Side-chain substitutions in a minibinder against an oxytetracycline resistance protein

The binder covers an exposed strand edge, the adjoining loops and a helix face on the tr-type G domain of the oxytetracycline resistance protein from Streptomyces rimosus. This surface is largely nonpolar at its center and charged around its rim. All structures and binding effects described here are computed, not measured.

Target sequence: MNKLNLGILAHVDAGKTSLTERLLHRTGVIDEVGSVDAGTTTTDSMELERQRGITIRSAVATFVLDDLKVNLIDTPGHSDFISEVERALGVLDGAVLVVSAVEGVQPQTRILMRTLRRLGIPTLVFVNKIDRGGARPDGVLREIRDRLTPAAVALSAVADAGTPRARAIALGPDTDPDFAVRVGELLADHDDAFLTAYLDEEHVLTEKEYAEELAAQTARGLVHPVYFGSALTGEGLDHLVHGIRELLPSVH

Starting binder, 68 residues: RMMLLAVVDENNKIIMGAKFEDGKWYVFTPEREWVEVDREKGLDNLEKVIKYALENELKLVFAEEEEQ

Structure prediction before any mutation:
């Protein structure tokens, strides 16, 4: 079974916790840690118990997405520690960077993205909260392209944004007439073999061919797929799960 | 302020760990003591703790002081 060390990273209030819970509830079991024996200055075992002001939790949750074993690594996300734990992100095979469709790209979002890119970590972007009042998915996509990565590639779109009926709609070469221009031109910029196939007027690139190239370039950090959804309502989560399975580089 | 990441055994005893507390890095020794190390060694140890847990499918725990 292939394995993936996955991190979910977000600015505060972007919805990381809700998204994590949704992913874990598909198949996952969460270990609770009530106390930890942290050692002492004596030979007696004293435990790091639930002391006032200290939170103890499992740092890894493991679940299965069909044929993929995912180790979800809960890295410390508080801004005061991010610069000190940056190296720990190096264990990740892939990441999901969460951005709010309401608040958009925040200063910590930029710090997280810069760190992920510097470490070469393949990254998907999940634009959360499409159902919330004030959601502006198109504007946030422009912010992502302008402030995080010019190689952002939207693989879903939003209908009825900012309402309880907001929906995420998967985009592909068979369902989006502009897919070749939006996605194909971007991919062709980084791969001469793909460019040759893209320009061949007698060859219509299939969904599989696009997916394979997207996965290859995502694994190299050259492109960043973007999915829209709502962790609260569950909308768009299936699209993100598909992206995690197909676009992030797993290990045997 | 304190942040700790540790591999624990089935009895929740730390067998390997890294701690950042009040601007200083510590590593957990086989003698079950926290020993101060420089930042680079602390970060190296933090990475090793995580990799060891994932490679051996061991329980990894995270503890931190909550911001007030």
């Amino acid at each position: 079974m292939n394995k993936l060390n996955l991190g979910i990273l977000a600015h505060v209030d972007a919805g990381k916790t809700s998204l994590t819970e949704r992913l874990l509830h598909r198949t996952g079991v969460i270990d609770e840690v009530g106390s930890v024996d942290a050692g002492t200055t004596t030979t007696d075992s004293m435990e790091l118990e639930r002391q006032r002001g200290i939170t103890i939790r499992s740092a890894v949750a493991t679940f299965v997405l069909d044929d993929l074993k995912v180790n979800l690594i809960d890295t410390p996300g508080h801004s005061d520690f991010i610069s000190e734990v940056e190296r720990a992100l190096g264990v990740l095979d892939g990441a999901v960077l969460v951005v709010s469709a309401v608040e958009g790209v925040q200063p910590q979002t930029r710090i997280l993205m810069r760190t992920l890119r510097r470490l070469g970590i393949p990254t998907l972007v999940f634009v959360n909260k499409i159902d919330r009042g004030g959601a502006r998915p198109d504007g946030v996509l422009r912010e992502i392209r302008d402030r995080l990565t010019p190689a952002a590639v939207a693989l879903s779109a939003v209908a009825d944004a900012g309402t309880p009926r907001a929906r995420a709609i998967a985009l592909g070469p068979d369902t989006d007439p502009d897919f070749a221009v939006r996605v194909g031109e971007l991919l062709a910029d980084h791969d001469d073999a793909f460019l040759t196939a893209y320009l061949d007027e007698e060859h219509v690139l299939t969904e599989k061919e696009y997916a394979e190239e997207l996965a290859a370039q995502t694994a190299r950090g050259l492109v960043h797929p973007v999915y829209f959804g709502s962790a609260l309502t569950g909308e768009g989560l299936d699209h993100l799960v598909h992206g995690i399975r197909e676009l992030l580089p797993s290990v045997h | 302020r304190m942040m700790l990441l540790a591999v624990v055994d089935e009895n929740n005893k730390i067998i390997m760990g890294a701690k950042f507390e009040d601007g200083k890095w510590y590593v957990f020794t086989p003698e079950r003591e926290w020993v101060e190390v420089d930042r680079e060694k602390g970060l190296d140890n933090l990475e090793k703790v995580i990799k060891y847990a994932l490679e051996n499918e061991l329980k990894l725990v995270f503890a931190e002081e909550e911001e007030q």

In the starting model, binder residues 60 to 64 pair with the target strand through backbone hydrogen bonds to A59, R57 and T55. The binder helix lies against target R87, A88 and V91, while binder M3 and F20 meet target F81. Each variant is made from the baseline, the best design up to that point.

The variant combining F20W and L54K is predicted to bind far more weakly than the start. In the baseline, binder F20 rests on target F81 and E84, and binder L54, in the helix, covers target V60 and N71. The variant cannot be placed reliably. A charge beside nonpolar V60 or crowding by tryptophan could each be responsible.

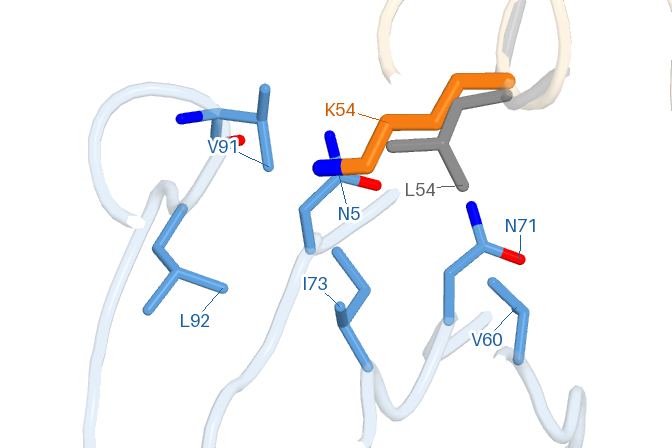
L54K laid onto the earlier pose near target V60, N71 and I73, with the old side chain gray, the new one orange and target residues blue. Each close-up shows one of several predicted models, with close polar atoms joined by dashes; the text follows the consensus of the predictions, so the two can differ.

With M3L and V61E, predicted binding is essentially unchanged, and the baseline stays. Leucine in the binder's first strand keeps the contacts of methionine with target P76, F81 and V85, suggesting that this patch accepts different nonpolar shapes. On the pairing strand, binder position 61 trades target V36 for I56.

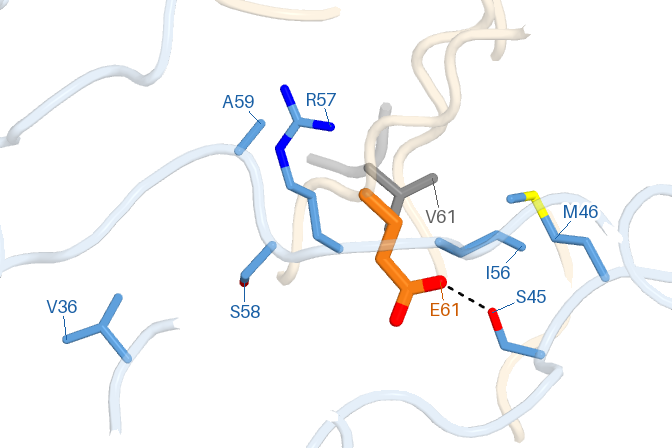
V61E with target V36, M46, I56 and S58.

F20Y with K59E is neither favored nor disfavored by the calculation and is not retained. Tyrosine lies on target F81 and E84 as phenylalanine does. Binder loop residue 59, which only grazes target V33 as lysine, forms a hydrogen bond to target T41 as glutamate, without evident net benefit.

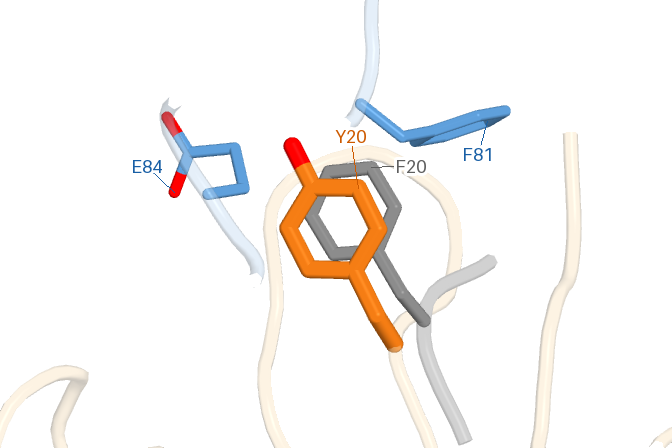
F20Y with target F81 and E84.

L43Y with V61A reduces predicted binding. In the baseline, binder L43 leans on target R87 and binder V61 on target V36, but the variant yields no dependable pose for comparison. Alanine may leave too little side chain to cover the surface beside the paired strands, although the tyrosine may also contribute.

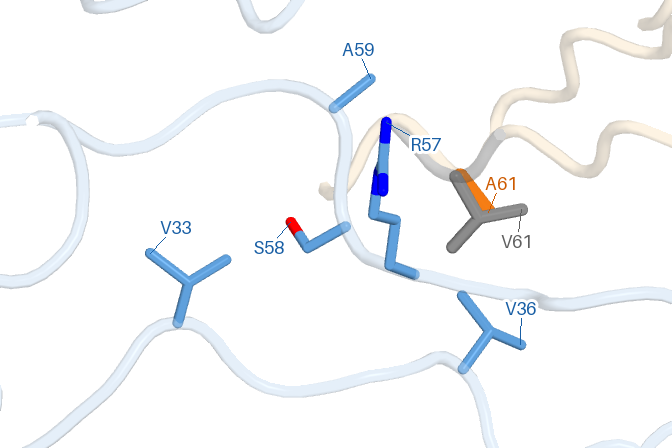
V61A with target V33, V36 and S58.

The pair L43W and I50K is strongly disfavored by the calculation. Both positions lie in the binder helix, where L43 meets target R87 and I50 fits against target A88 and V91. The variant's placement is uncertain, but the cost of burying a lysine charge against those nonpolar residues is a plausible cause.

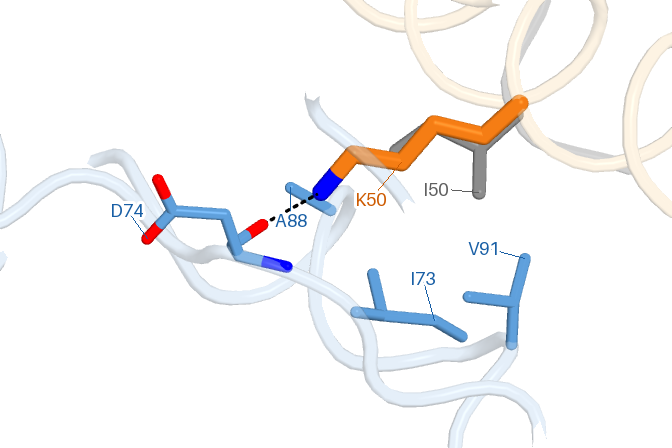
I50K with target I73, A88 and V91.

L5I with D44P leaves predicted binding about the same, and neither is kept. Binder L5 only brushes target A59, and isoleucine makes no lasting contact. Proline removes the salt bridge from binder D44 to target R87, and binder E40 and L43 also lose hold of that arginine. These rim contacts therefore seem to contribute little, perhaps because water competes for exposed charges.

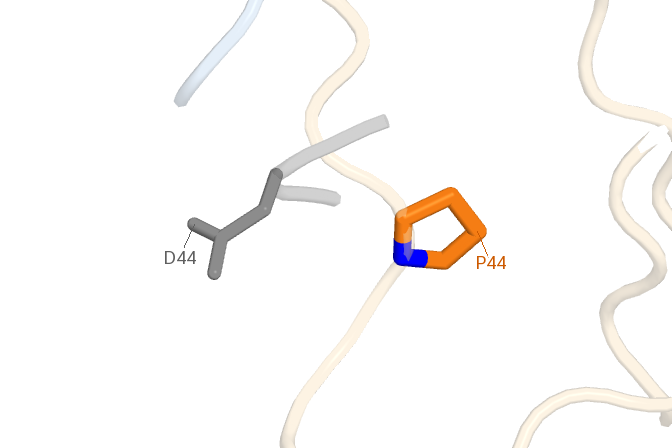
D44P, with the old binder laid onto the new pose and no target residue near enough to draw.

The variant carrying V61Y and F62L is predicted to bind more tightly and becomes the baseline. Where valine touches target V36, tyrosine spreads over target M46, I56 and S58. Leucine preserves the backbone hydrogen bond to target R57 and the packing against R57 and P76. Elsewhere, binder R1 and W25 gain hydrogen bonds to target H78 and E84, respectively. The wider reach of tyrosine is a likely contributor, though the two substitutions are not tested separately.

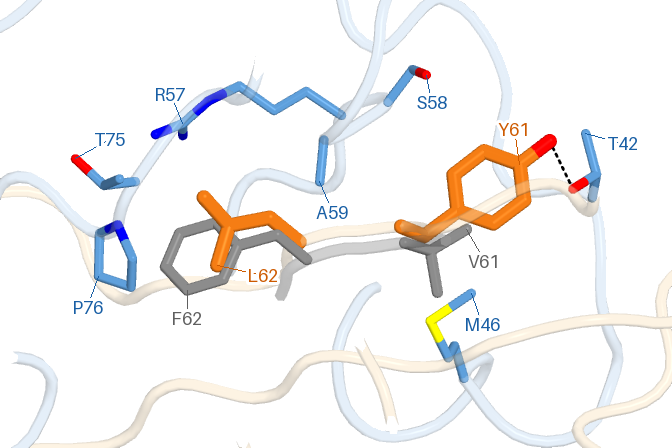
V61Y and F62L with target M46, R57, S58 and P76.

Predicted binding is weaker with L43Y and L62Q. Tyrosine retains the contacts of binder L43 with target E84 and R87. Glutamine keeps the strand pairing and adds a hydrogen bond to the backbone of target D74, but leaves P76, and binder W25 loses its bond to target E84. The new polar bond may not repay the lost nonpolar packing, although L43Y appears in an earlier disfavored variant too.

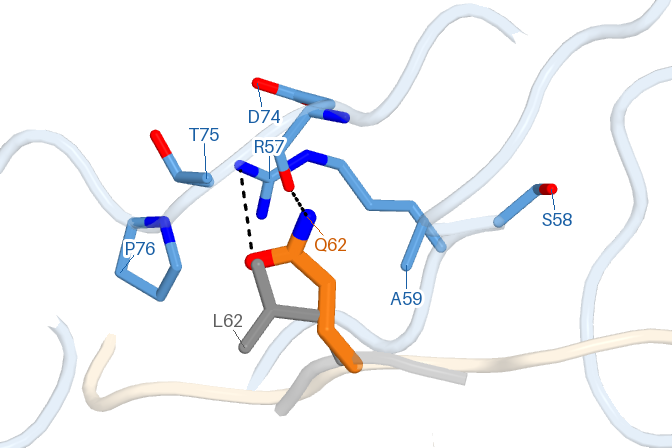
L62Q with target R57, A59, D74 and P76.

The combination of D44E, L60F and Y61F is inferior by the score. Binder residue 44 loses its salt bridge to target R87, though binder E47 forms one instead, and binder F60 keeps the same partners as leucine, target A59 and V60. Without its hydroxyl, the ring at binder position 61 retains target I56 but loses M46 and S58. This hints at a role for the hydroxyl in seating the ring, but the other substitutions could share the cost.

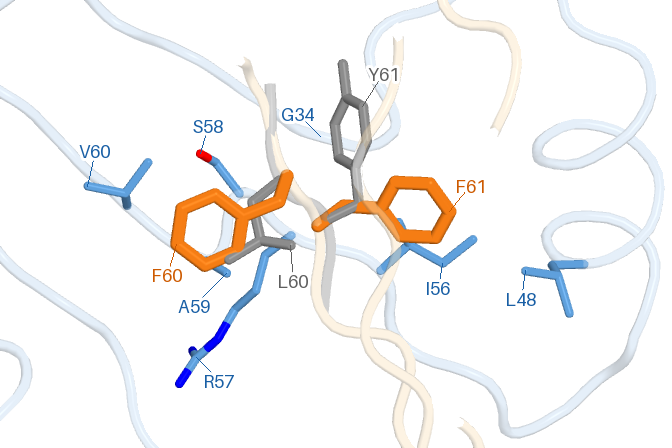
L60F and Y61F with target I56, S58, A59 and V60.

N12L with Y61H lowers predicted binding. Binder loop residue 12 shifts from target T42 to T40. Histidine only skims target M46, I56 and S58, against which tyrosine sits closely, suggesting that a smaller, more polar ring fills this site less well.

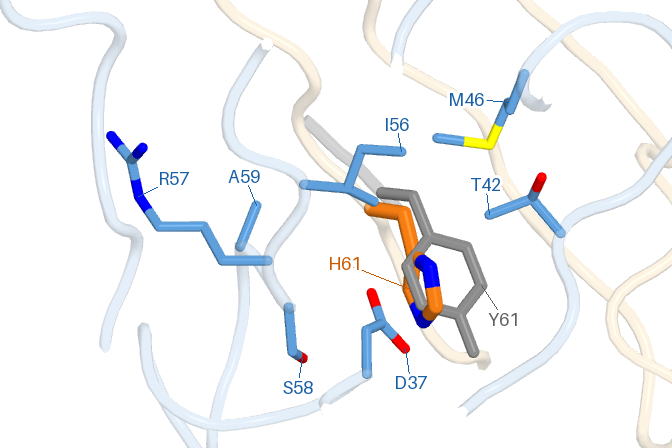
Y61H with target D37, M46, I56 and S58.

L43W with E67N is about level with the baseline by the score and is not carried forward. Tryptophan stays against target R87 and donates a hydrogen bond to the backbone of target E84, while binder residue 67 lets go of target H78. Position 43 can apparently accommodate a large ring, which makes I50K the likelier cause of the earlier large loss with L43W.

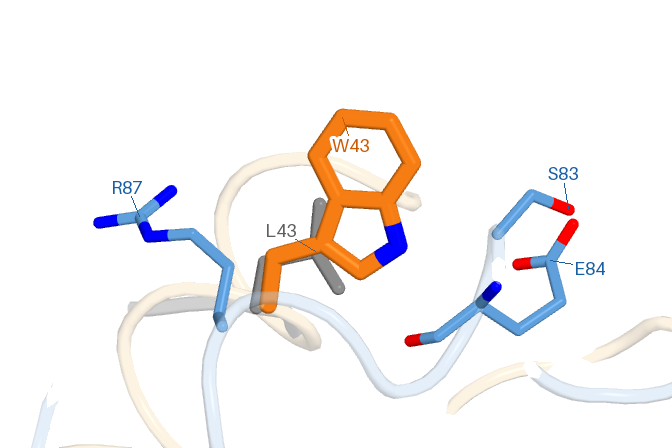
L43W with target S83, E84 and R87.

M3F with L4M is favored by the calculation, and both enter the baseline. Phenylalanine keeps target P76, F81 and V85 and also reaches E84, consistent with an aromatic ring filling this nonpolar patch more fully. Binder residue 4 moves from target E49 to M46, a better chemical match for a nonpolar side chain, and binder K19 gains a salt bridge to E49. Either substitution, or both, may account for the gain.

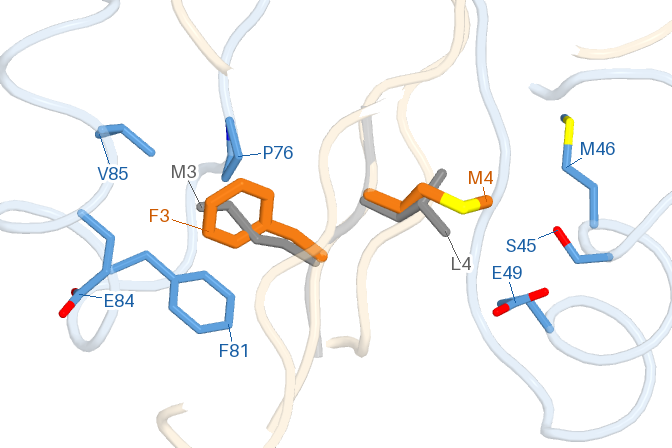
M3F and L4M with target M46, E49, P76, F81 and V85.

Predicted binding is much weaker with F3D and K59E. Aspartate forms a hydrogen bond to target S79 and still touches F81, but gives up P76, E84 and V85. Binder residue 59 has little contact before or after. Because K59E is tolerated in an earlier variant, the loss probably comes from placing a short, charged side chain on the nonpolar patch.

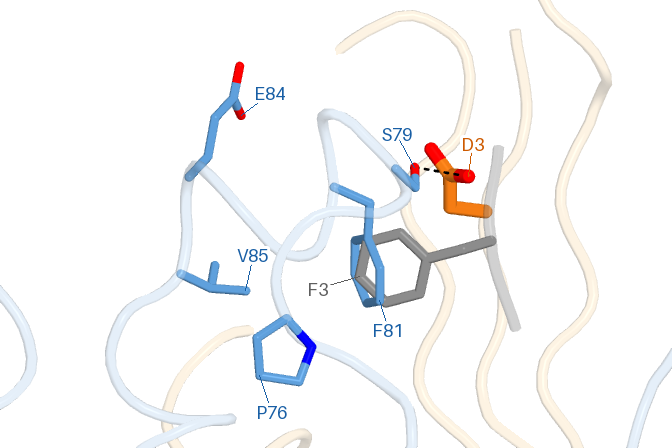
F3D with target P76, S79, F81 and V85.

The variant with R1W and L60T is predicted to bind more weakly. Tryptophan extends the contacts of binder position 1 from target F81 to P76 and H78, while binder F3 loses target E84 and binder M4 loses target M46. Threonine preserves the backbone bond to target A59 but no longer covers target V60. Strand pairing alone may thus be insufficient at binder position 60, although disturbance from the tryptophan is also possible.

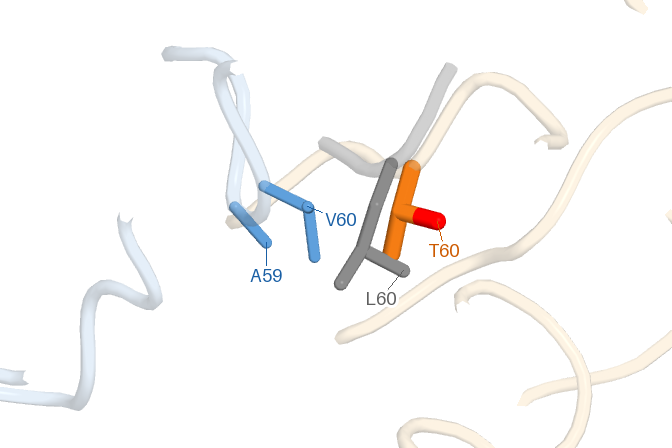
L60T with target A59 and V60.

Together, F3P, M4L and L62F are far inferior by the score. In the baseline, binder F3 and L62 both contact target P76, and binder M4 meets target M46; no trustworthy pose emerges for the variant. Since M4L and L62F restore starting residues, proline is the main suspect. It removes the aromatic ring and lacks the backbone NH that a strand normally uses for hydrogen bonding.

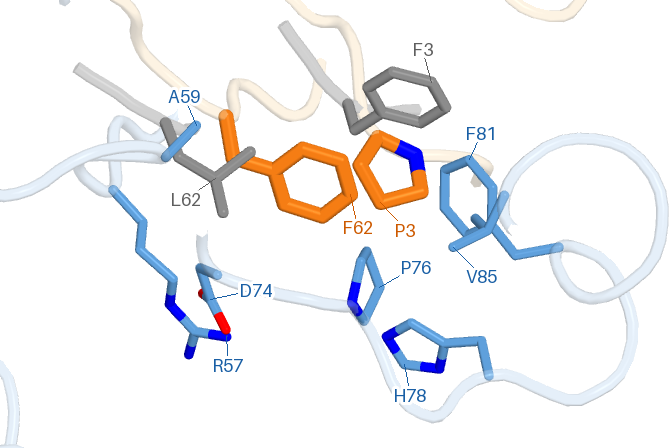
F3P and L62F with target R57, P76, F81 and V85.

With I14V, L46T and E47Q, predicted binding is improved, and all three are kept. Binder V14, in a loop, touches target S45 as well as M46. In the binder helix, threonine largely withdraws from target A88, while binder I50 gains contact with target A88 and I73. Binder E47 only grazes target R87 and V91, whereas glutamine lies against both and forms a hydrogen bond to the R87 backbone. The helix may seat more closely as a result, but the individual contributions are unresolved.

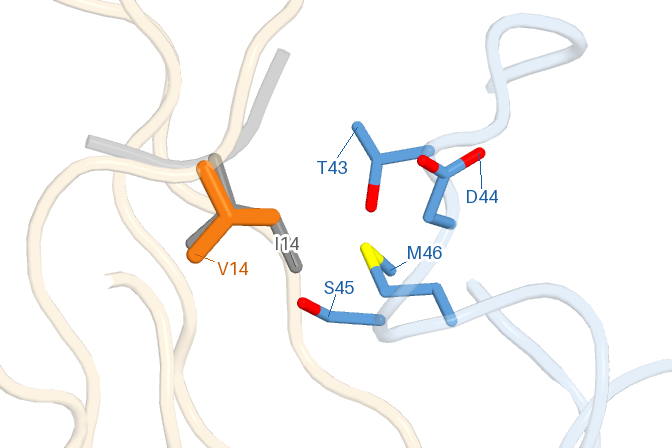
I14V with target S45 and M46.

This variant is the best design overall and is predicted to bind far more tightly than the start, with a confidently modelled interface. It carries M3F, L4M, I14V, L46T, E47Q, V61Y and F62L.

Final binder sequence: RMFMLAVVDENNKVIMGAKFEDGKWYVFTPEREWVEVDREKGLDNTQKVIKYALENELKLYLAEEEEQ

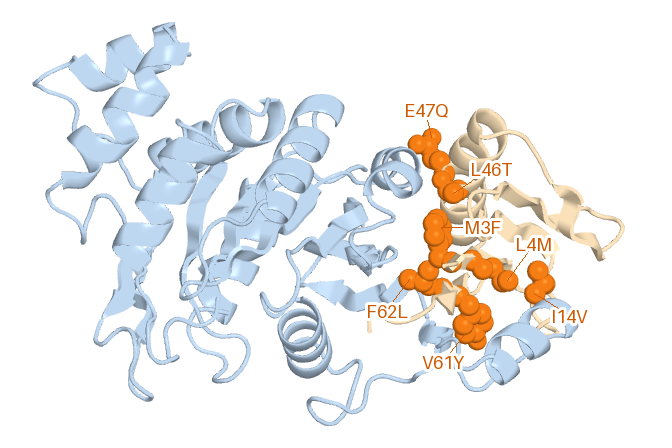
The whole final complex, with the target pale blue, the binder pale orange and side chains that differ from the start as orange spheres.

The predictions favor a binder that pairs with target T55, R57 and A59 and covers the surface on both sides of that strand. The preferred binder residues there are leucine at 60 against target V60, tyrosine at 61 across target M46, I56 and S58, and leucine at 62 against target P76. They also favor a sizeable nonpolar side chain at binder position 3, with phenylalanine in the best design, on target P76, F81 and V85, accompanied by methionine at 4 near target M46. In the binder helix, the favored arrangement has aliphatic residues at 50 and 54 and a glutamine at 47 that bonds to the target backbone.

Binder positions 44, 59 and 67 appear more permissive, and an added hydrogen bond does not by itself signal stronger predicted binding. With the caution that every substitution is tested alongside others, the predictions argue against charge at binder positions 3, 50 and 54, proline at 3, polar replacements at 60 and 62, and giving up the tyrosine at 61.